A binder at this site had to cover exposed hydrophobic side chains on a largely helical surface while accommodating the acidic and basic residues around them. The target was a putative pterin-4-alpha-carbinolamine dehydratase from Alphaproteobacteria, and the binder was an antibody Fv. Every structure and every verdict on binding here came from prediction, and none was measured.

Target sequence: MVEKIPADAWALMSSGLPAWKKLEGSDAIKRVIKFDNFNQAWGFMTRIALEAERINHHPEWLNIYGKVEVTLTTHECDGLSERDIILARFIDATVHEMTTNQEKEHA

Starting Fv: VH: QVQLVQSGAEVKKPGSSVKVSCKASGYTSTVNITSWVRQAPGQGLEWIGGIDEDKDEINYNAKFQGRVTITVDKSTTTAYMELSSLRSEDTAVYFCARLVIDEDGSADYVWGQGTTVTVSS VL: DIQMTQSPSSLSASVGDRVTITCKASQSISIFLAWYQQKPGKAPKFLIYAADTLASGVPDRFSGSGSGTDFTLTISSLQPEDFATYFCQQLKTNQTTFGQGTKLEIK

Here is the predicted structure of the unmutated complex.
């Protein structure tokens, strides 16, 4: 059973997710990520898919070429749960790692 | 800058009550959450309870079994914690802390200076 | 309730040392762990939340790691102002609890 997060824990966890936007009309968060090409987008999605399966929590997502739109929510608690936060943090770390590696490819 | 100023030290007899105040100034945050923690002499930290003013949610440590009441006066930005039926083991420093989340997402818990409550006969 | 057990209860170290303090939860708390520093006669200071995220203004010689039940606070190069007692806190449940503390003393 998925437990609801205490208010201060939620506030603290969400404070580190500025790239994510809360969707109006539903208790969900969304991030849009743009990569230079499809290979990067697919590599990103593959890494996220493996983590999503490991924690048994999967995103709603859309990919068009280098663009990936990710939406996270937890239907079991009619809103956001710890699993959404954990996956969002993993996604952010993966984007950061991939962006940092791109900046270093010319060094 | 956020500052929390607590009421002064108190000496109480067993069986009485104490009410500690915690006034915030310069408080700017995306949330309005206050936590109360105490520390007996030479001991660790013990959570008492907390309040989320925006959701009107109050949670207490079950150990206190109805002896604690947390309230807020929004007009003065002051939180209160009242502990009744005092015992000698309630002798401690009582702290309030407020969660501060800046516009850039940086987080901190800001603490009051502490209020010493001594329960003795 | 979730019990938080810290190790060691105390330790002595010299300026410049690398120090590691651990915190173990009686059941999984995911990443919902915070660390606090407290000097004698002072209020605690918020150091780390979400197991690994530095609070505002905290020097980067502090770092946190772990998930589930086992967590670590590391100070990479100990400074004179770091001699204090350190507490962990689980924020997974509304019955939040602290560890018993680890006293870090100057050798």
């Amino acid at each position: 059973m998925v437990e609801k997060i205490p208010a201060d824990a939620w506030a603290l966890m969400s404070s580190g997710l500025p790239a994510w936007k809360k969707l109006e009309g539903s208790d969900a968060i969304k991030r849009v990520i743009k990569f230079d090409n499809f290979n990067q987008a697919w590599g990103f999605m593959t890494r996220i898919a493996l983590e999503a399966e490991r924690i048994n929590h999967h995103p709603e997502w859309l990919n068009i070429y280098g663009k990936v739109e990710v939406t996270l929510t937890t239907h079991e608690c009619d809103g956001l749960s710890e699993r959404d936060i954990i996956l969002a943090r993993f996604i952010d770390a993966t984007v950061h790692e991939m962006t940092t590696n791109q900046e270093k490819e010319h060094a | 800058q956020v500052q929390l100023v607590q009421s002064g030290a108190e000496v109480k007899k067993p069986g009485s009550s104490v009410k500690v105040s915690c006034k915030a100034s310069g408080y700017t945050s995306t949330v309005n959450i206050t936590s109360w923690v105490r520390q007996a002499p030479g001991q660790g930290l013990e959570w008492i309870g907390g309040i989320d003013e925006d959701k009107d949610e109050i949670n207490y440590n079950a150990k206190f079994q109805g002896r604690v009441t947390i309230t807020v006066d929004k007009s003065t930005t002051t939180a209160y914690m009242e502990l009744s039926s005092l015992r000698s083991e309630d002798t401690a420093v009582y702290f309030c802390a407020r969660l501060v989340i800046d516009e850039d997402g940086s987080a901190d818990y800001v603490w009051g200076q502490g209020t010493t409550v001594t329960v003795s006969s | 309730d979730i019990q938080m057990t810290q190790s060691p209860s105390s330790l002595s170290a010299s300026v410049g040392d690398r120090v590691t303090i651990t915190c173990k939860a009686s059941q999984s708390i995911s990443i919902f762990l915070a660390w606090y520093q407290q000097k004698p006669g002072k209020a605690p200071k918020f150091l780390i939340y979400a197991a690994d995220t530095l609070a505002s203004g905290v020097p980067d010689r502090f770092s946190g790691s772990g998930s589930g039940t086992d967590f670590t606070l590391t100070i990479s190069s100990l400074q004179p102002e770091d001699f204090a007692t350190y507490f962990c806190q689980q924020l997974k449940t509304n019955q939040t609890t602290f560890g018993q503390g680890t006293k870090l003393e100057i050798k």

Numbering is sequential along each chain. Binder residues are marked VH or VL, and unmarked residues belong to the target. Each mutant was built on and compared with the parent sequence, meaning the best design up to that point.

With tryptophan in place of VL Ser30, in CDR-L1, predicted affinity rose. The serine had rested against Glu82 alone, whereas the indole also covered Ile85 and Ile86. Burying these nonpolar side chains probably outweighed the accompanying loss of a salt bridge between VL Asp52 and Arg89. This mutant became the parent sequence.

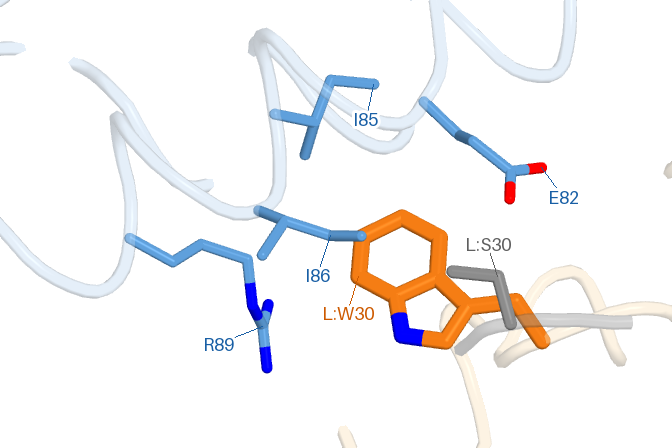
Tryptophan (orange) in place of VL Ser30 (gray), with target Glu82, Ile85, Ile86 and Arg89 in blue. Throughout, dashed lines are the polar contacts of just the one model drawn; the text goes by what most predictions agree on, which may be fewer bonds.

A mutant with leucine in place of VH Thr28, lysine in place of VH Glu57 and serine in place of VL Trp30 underperformed in silico. Neither VH position, in CDR-H1 and CDR-H2 respectively, made lasting contact before or after. The serine only grazed Ile86, so losing the indole was the likeliest cost, even though VL Asp52 and VL Thr53 regained polar contacts with Arg89.

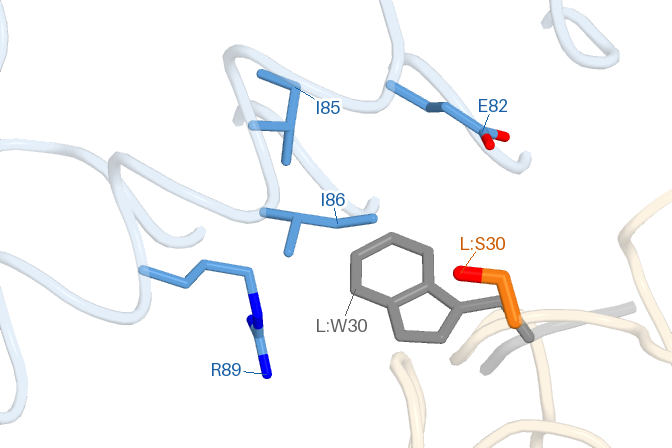
Serine in place of VL Trp30, with target Glu82, Ile85, Ile86 and Arg89.

Arginine in place of VH Lys55, together with tryptophan in place of VL Thr93, left predicted affinity about level. The CDR-H2 lysine had sat near the like charge of Lys22, and arginine lay near Lys4 as well. In CDR-L3, the tryptophan traded a faint contact with Pro6 for packing against Glu3. Neither substitution was kept.

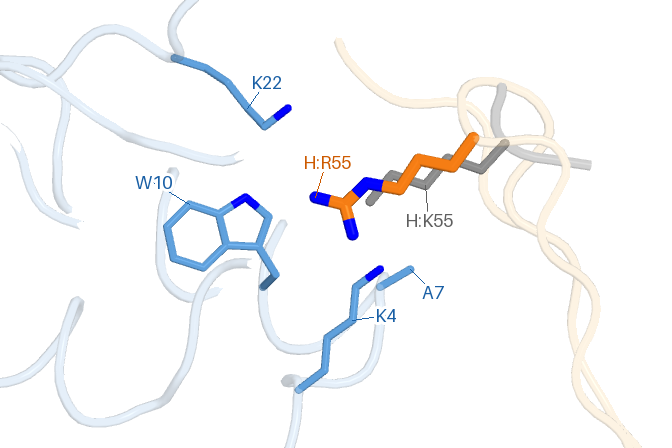
Arginine in place of VH Lys55, with target Lys4, Ala7, Trp10 and Lys22.

With lysine in place of VL Trp30, predicted affinity fell. The lysine formed a salt bridge with Glu82 but gave up Ile85 and Ile86, and VL Phe32 came away from Ala9. A charge pair, which must compete with water, was apparently worth less here than covering the isoleucines.

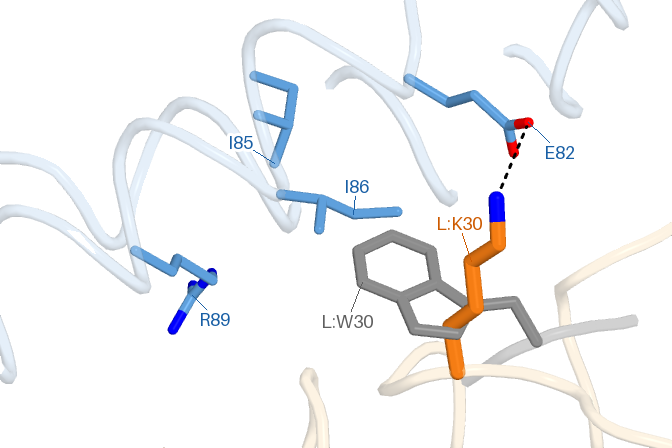
Lysine in place of VL Trp30, with target Glu82, Ile85, Ile86 and Arg89.

Tryptophan in place of VH Tyr109 and serine in place of VL Trp30 gave a mutant that underperformed in silico. In CDR-H3, a hydrogen bond to Asp8 gave way to packing on the same residue. The serine merely brushed Glu82 and Ile86, and VL Ile31 lost Met13, although VL Asp52 paired with Arg89 again. Removing the VL ring was a plausible cause, but the two effects were not separated.

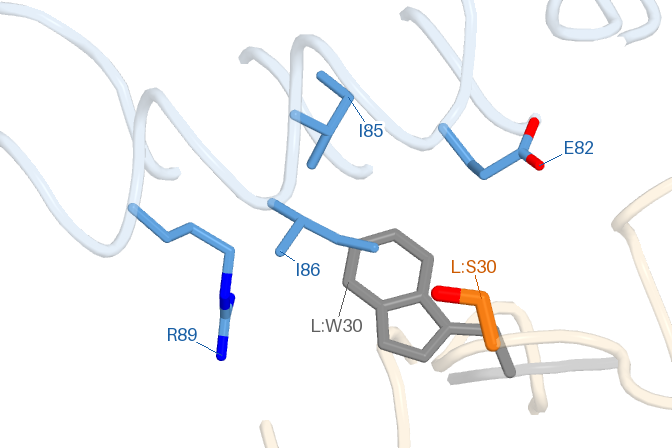
Serine in place of VL Trp30, beside target Glu82, Ile85, Ile86 and Arg89.

When tryptophan in place of VH Tyr109 was combined with methionine in place of VL Trp30 and arginine in place of VL Lys92, predicted affinity fell. The VH tryptophan again exchanged the Asp8 hydrogen bond for packing. Methionine held Glu82 and Ile86 but not Ile85, while the CDR-L3 arginine kept the salt bridge to Glu82 and added one to Glu3. A backbone hydrogen bond from VH Gly105 to Ser15 disappeared. Flexible methionine may have been a poor stand-in for a flat ring.

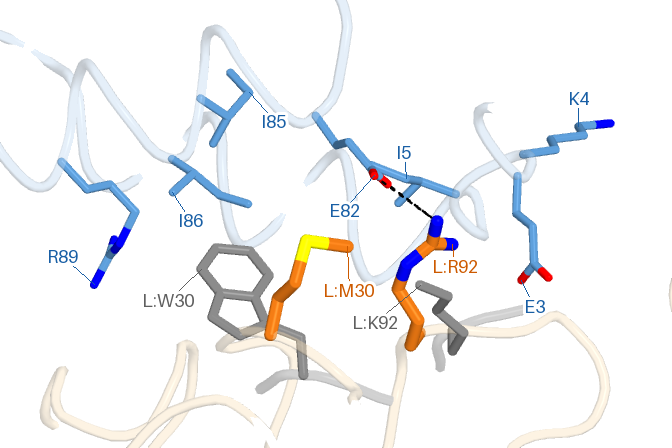
Methionine in place of VL Trp30 and arginine in place of VL Lys92, with target residues including Glu3, Glu82, Ile85 and Ile86.

Aspartate in place of VL Thr93 made little difference in silico. Threonine had skimmed Pro6, and aspartate skimmed both Pro6 and Glu3, perhaps too loosely for its charge to matter. The threonine stayed.

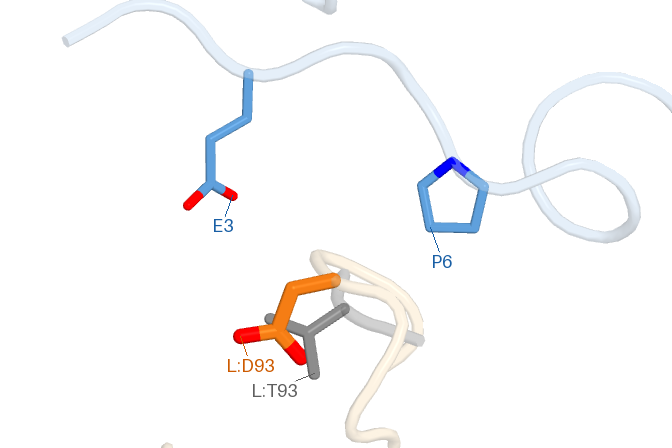
Aspartate in place of VL Thr93, with target Glu3 and Pro6.

Next door in CDR-L3, aspartate in place of VL Asn94 left predicted affinity essentially unchanged. Packing against Pro6 dwindled to a light touch when the amide became a carboxylate, suggesting that this contact contributed little. The substitution was not carried forward.

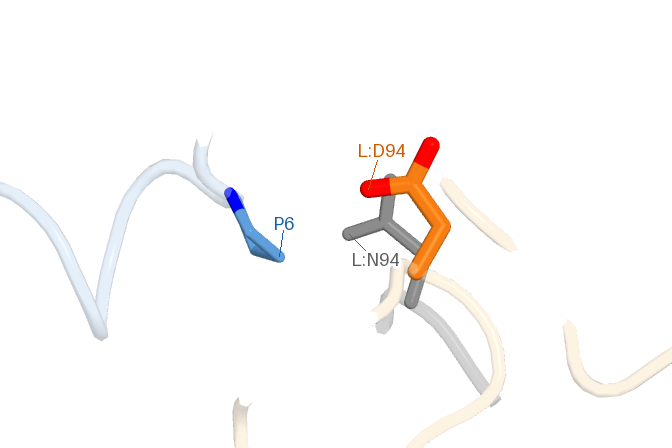
Aspartate in place of VL Asn94, with target Pro6.

A mutant with phenylalanine in place of both VH Ile101 and VL Leu91 outperformed the parent sequence in silico. The CDR-L3 leucine had only grazed Pro6, Asp8, Ala9 and Leu12, whereas the ring settled against Ala9, Leu12 and Met13. In CDR-H3, VH Phe101 kept the isoleucine's partners, Ala11 and Ser15. Fuller coverage of the hydrophobic helix face may explain the gain, though neither substitution was tested alone. Both were kept, despite lost contacts between VH Leu99 and Asp8, VH Gly105 and Ser15, and VL Phe32 and Ile5.

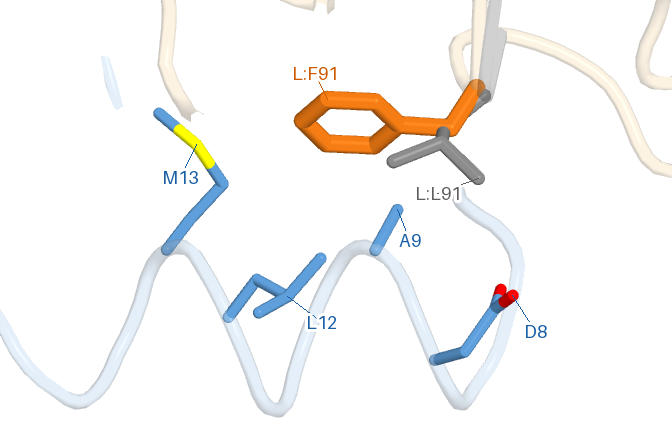
Phenylalanine in place of VL Leu91, with target Asp8, Ala9, Leu12 and Met13.

With tyrosine in place of VL Trp30, predicted affinity rose. In this parent sequence the indole had lain against Ile85, Ile86 and Arg89. Tyrosine retained the last two and hydrogen-bonded to Arg89, so a ring with a hydroxyl seemed to suit this boundary between nonpolar and charged surface. Packing also appeared between VH Leu99 and Asp8, VL Ile31 and Arg89, and VL Lys92 and Glu82, while VH Phe101 left Ser15. The tyrosine was carried forward.

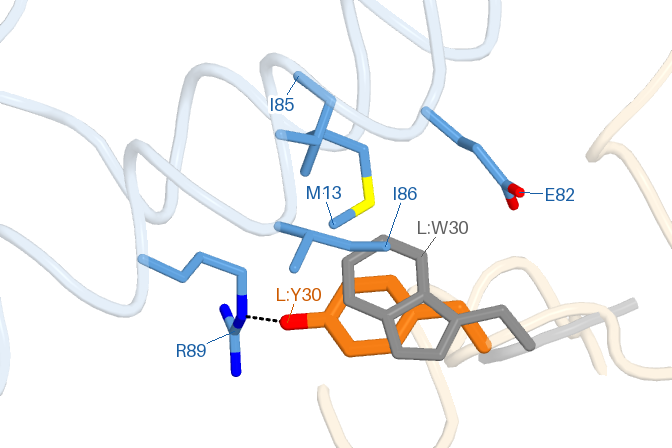
Tyrosine in place of VL Trp30, with target Met13, Glu82, Ile85, Ile86 and Arg89.

Histidine in place of VL Tyr49, paired with tryptophan in place of VL Thr93, underperformed by a wide margin in silico. The framework tyrosine had leaned on Leu12 and hydrogen-bonded to Ser15. The shorter histidine still met Leu12 but bonded to that residue's backbone instead of Ser15. Old and new side chains at VL 93 both just brushed Glu3 and Pro6. Because that tryptophan had been tolerated in an earlier mutant, suspicion fell mainly on the histidine.

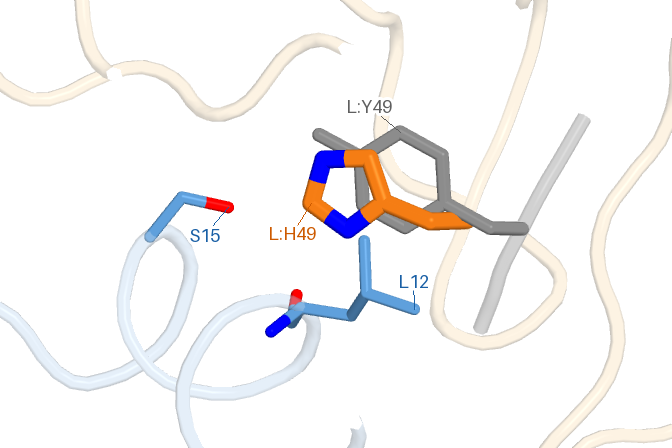
Histidine in place of VL Tyr49, with target Leu12 and Ser15.

Phenylalanine in place of VH Ile33, in CDR-H1, roughly matched the parent sequence in silico. Both side chains lay against Ala7 and Asp8, so the larger ring found no new partner, and isoleucine was retained.

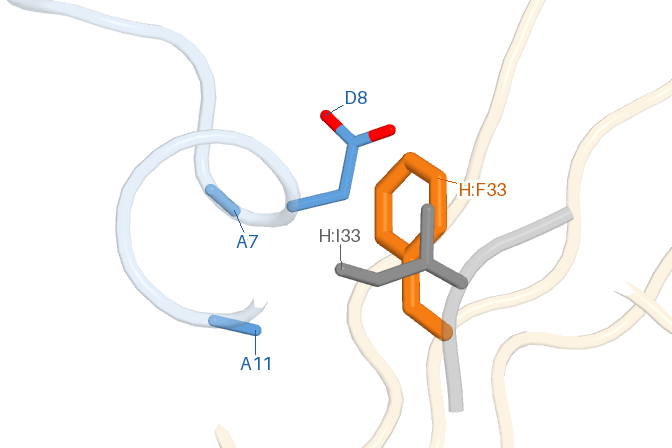
Phenylalanine in place of VH Ile33, with target Ala7, Asp8 and Ala11.

With methionine in place of VL Ala50, in CDR-L2, predicted affinity fell sharply. Alanine had contacted only Met13, and methionine reached Ala9 and Leu12 too. However, VL Tyr49 lost its hydrogen bond to Ser15, VL Phe91 lost Met13 and VL Phe32 lost Ile85. The longer side chain probably crowded a space that its aromatic neighbours already filled.

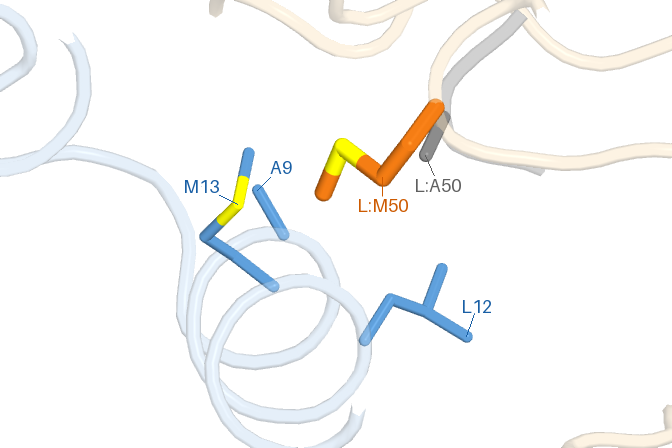
Methionine in place of VL Ala50, with target Ala9, Leu12 and Met13.

Isoleucine in place of VH Ala107, in CDR-H3, had no clear effect on predicted affinity and was set aside. It packed against Leu12 and Ser15 where alanine had scarcely reached Leu12, but VH Leu99 lost Asp8, which may have offset the gain.

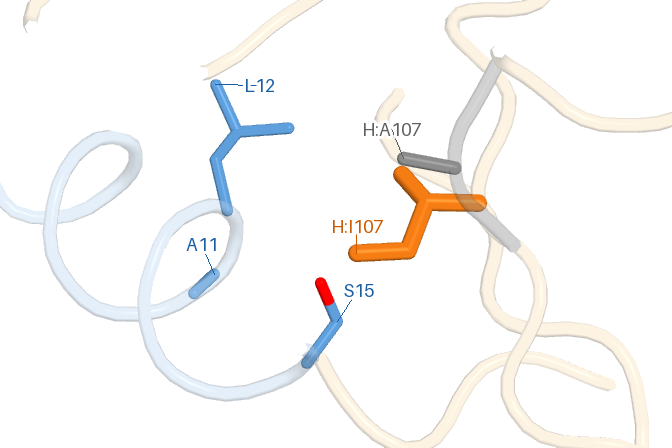
Isoleucine in place of VH Ala107, with target Ala11, Leu12 and Ser15.

A mutant combining isoleucine in place of VH Ala107, tryptophan in place of VH Tyr109 and arginine in place of VL Lys92 outperformed the parent sequence in silico and replaced it. The isoleucine covered Ala11, Leu12 and Ser15, and the tryptophan packed against Asp8 instead of hydrogen-bonding to it. The arginine preserved the Glu82 salt bridge, lay along Glu3 and Ile5, and bonded to the backbone of Glu3 and Lys4, as suits a guanidinium group with several hydrogen-bond donors. VL Tyr30 shifted its packing from Arg89 to Glu82 and Ile85, while VH Phe101 lost Ala11 and VL Phe32 lost Ile85.

No single substitution could be credited. The isoleucine alone had been neutral, and the other two had appeared in an underperforming mutant that lacked a ring at VL 30, so their value seemed to depend on context.

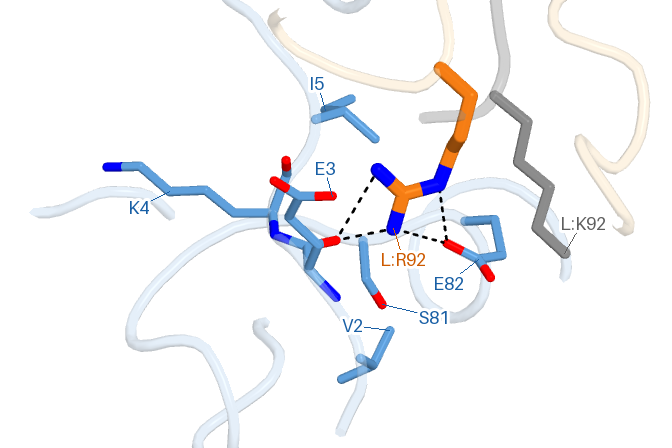
Arginine in place of VL Lys92, with target Val2, Glu3, Lys4, Ile5, Ser81 and Glu82.

With valine in place of VL Asn94, predicted affinity held steady. Valine rested on Pro6 just as asparagine had, again suggesting that polarity mattered little at this position. The asparagine stayed.

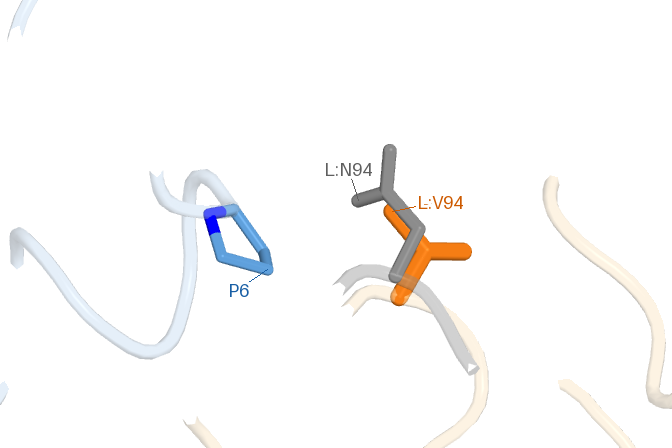
Valine in place of VL Asn94, with target Pro6.

Tryptophan in place of VL Phe91 underperformed in silico. The indole met the same Ala9, Leu12 and Met13, but VH Ile33 lost Ala7, VH Leu99 lost Asp8 and VH Ile107 lost Ala11. The extra bulk may have nudged the helix away from VH.

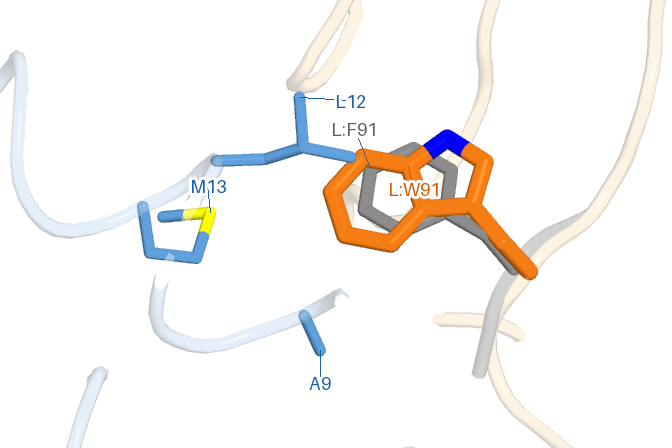
Tryptophan in place of VL Phe91, with target Ala9, Leu12 and Met13.

Leucine in place of VL Thr93 brought a steep fall in predicted affinity. Threonine had by now been packing against Glu3, whereas leucine only grazed Glu3 and Pro6. Elsewhere, VH Leu99 lost Leu12, VL Tyr30 lost Ile85 and VL Phe32 lost Ile5. The local change hardly explained so large a drop, though the scattered losses hinted at a shift across the interface.

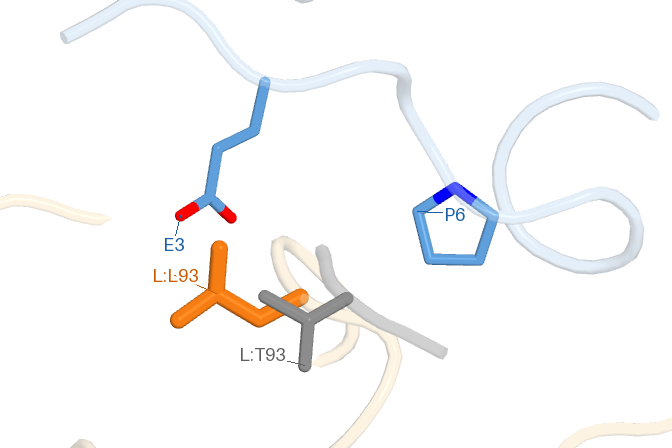
Leucine in place of VL Thr93, with target Glu3 and Pro6.

The best design overall differed from the start at VH Phe101, VH Ile107, VH Trp109, VL Tyr30, VL Phe91 and VL Arg92. It far outperformed the starting Fv in silico, and its interface was predicted with confidence.

Final Fv: VH: QVQLVQSGAEVKKPGSSVKVSCKASGYTSTVNITSWVRQAPGQGLEWIGGIDEDKDEINYNAKFQGRVTITVDKSTTTAYMELSSLRSEDTAVYFCARLVFDEDGSIDWVWGQGTTVTVSS VL: DIQMTQSPSSLSASVGDRVTITCKASQSIYIFLAWYQQKPGKAPKFLIYAADTLASGVPDRFSGSGSGTDFTLTISSLQPEDFATYFCQQFRTNQTTFGQGTKLEIK

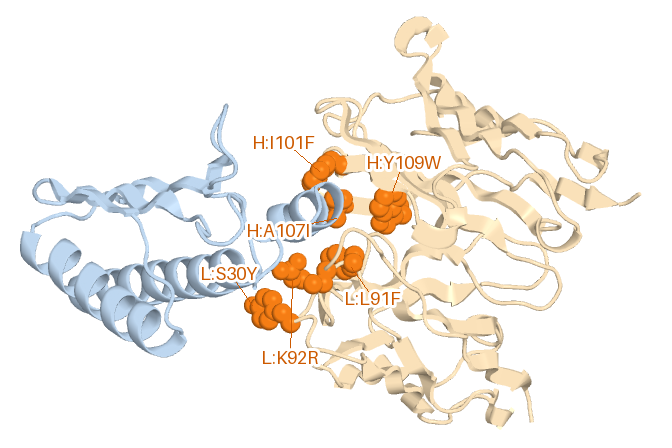
The whole final complex, with the target pale blue, the binder pale orange and side chains that differ from the start as orange spheres.

The predictions favored a close hydrophobic fit around Ala9, Leu12 and Met13, with phenylalanine at VL 91, a small alanine at VL 50 and a tyrosine at VL 49 able to reach Ser15. VL Phe32, VL Phe46 and VH Leu99 also covered this face but were never varied. Beside Ile85 and Ile86, they favored an aromatic ring at VL 30, with tyrosine ahead of tryptophan. Arginine at VL 92, linking Glu82 to the target's N-terminal backbone, was favored in company with VH Ile107 and VH Trp109, just as VH Phe101 was in company with VL Phe91.

The modelled results argued against extra bulk at VL 50 or beyond phenylalanine at VL 91, against giving up the VL 30 ring even for a salt bridge, against leucine at VL 93 and probably against histidine at VL 49. Substitutions at VH 33 and VL 94 made little difference. Overall, the predictions favored side chains that filled the available space without displacing their neighbours from the helices.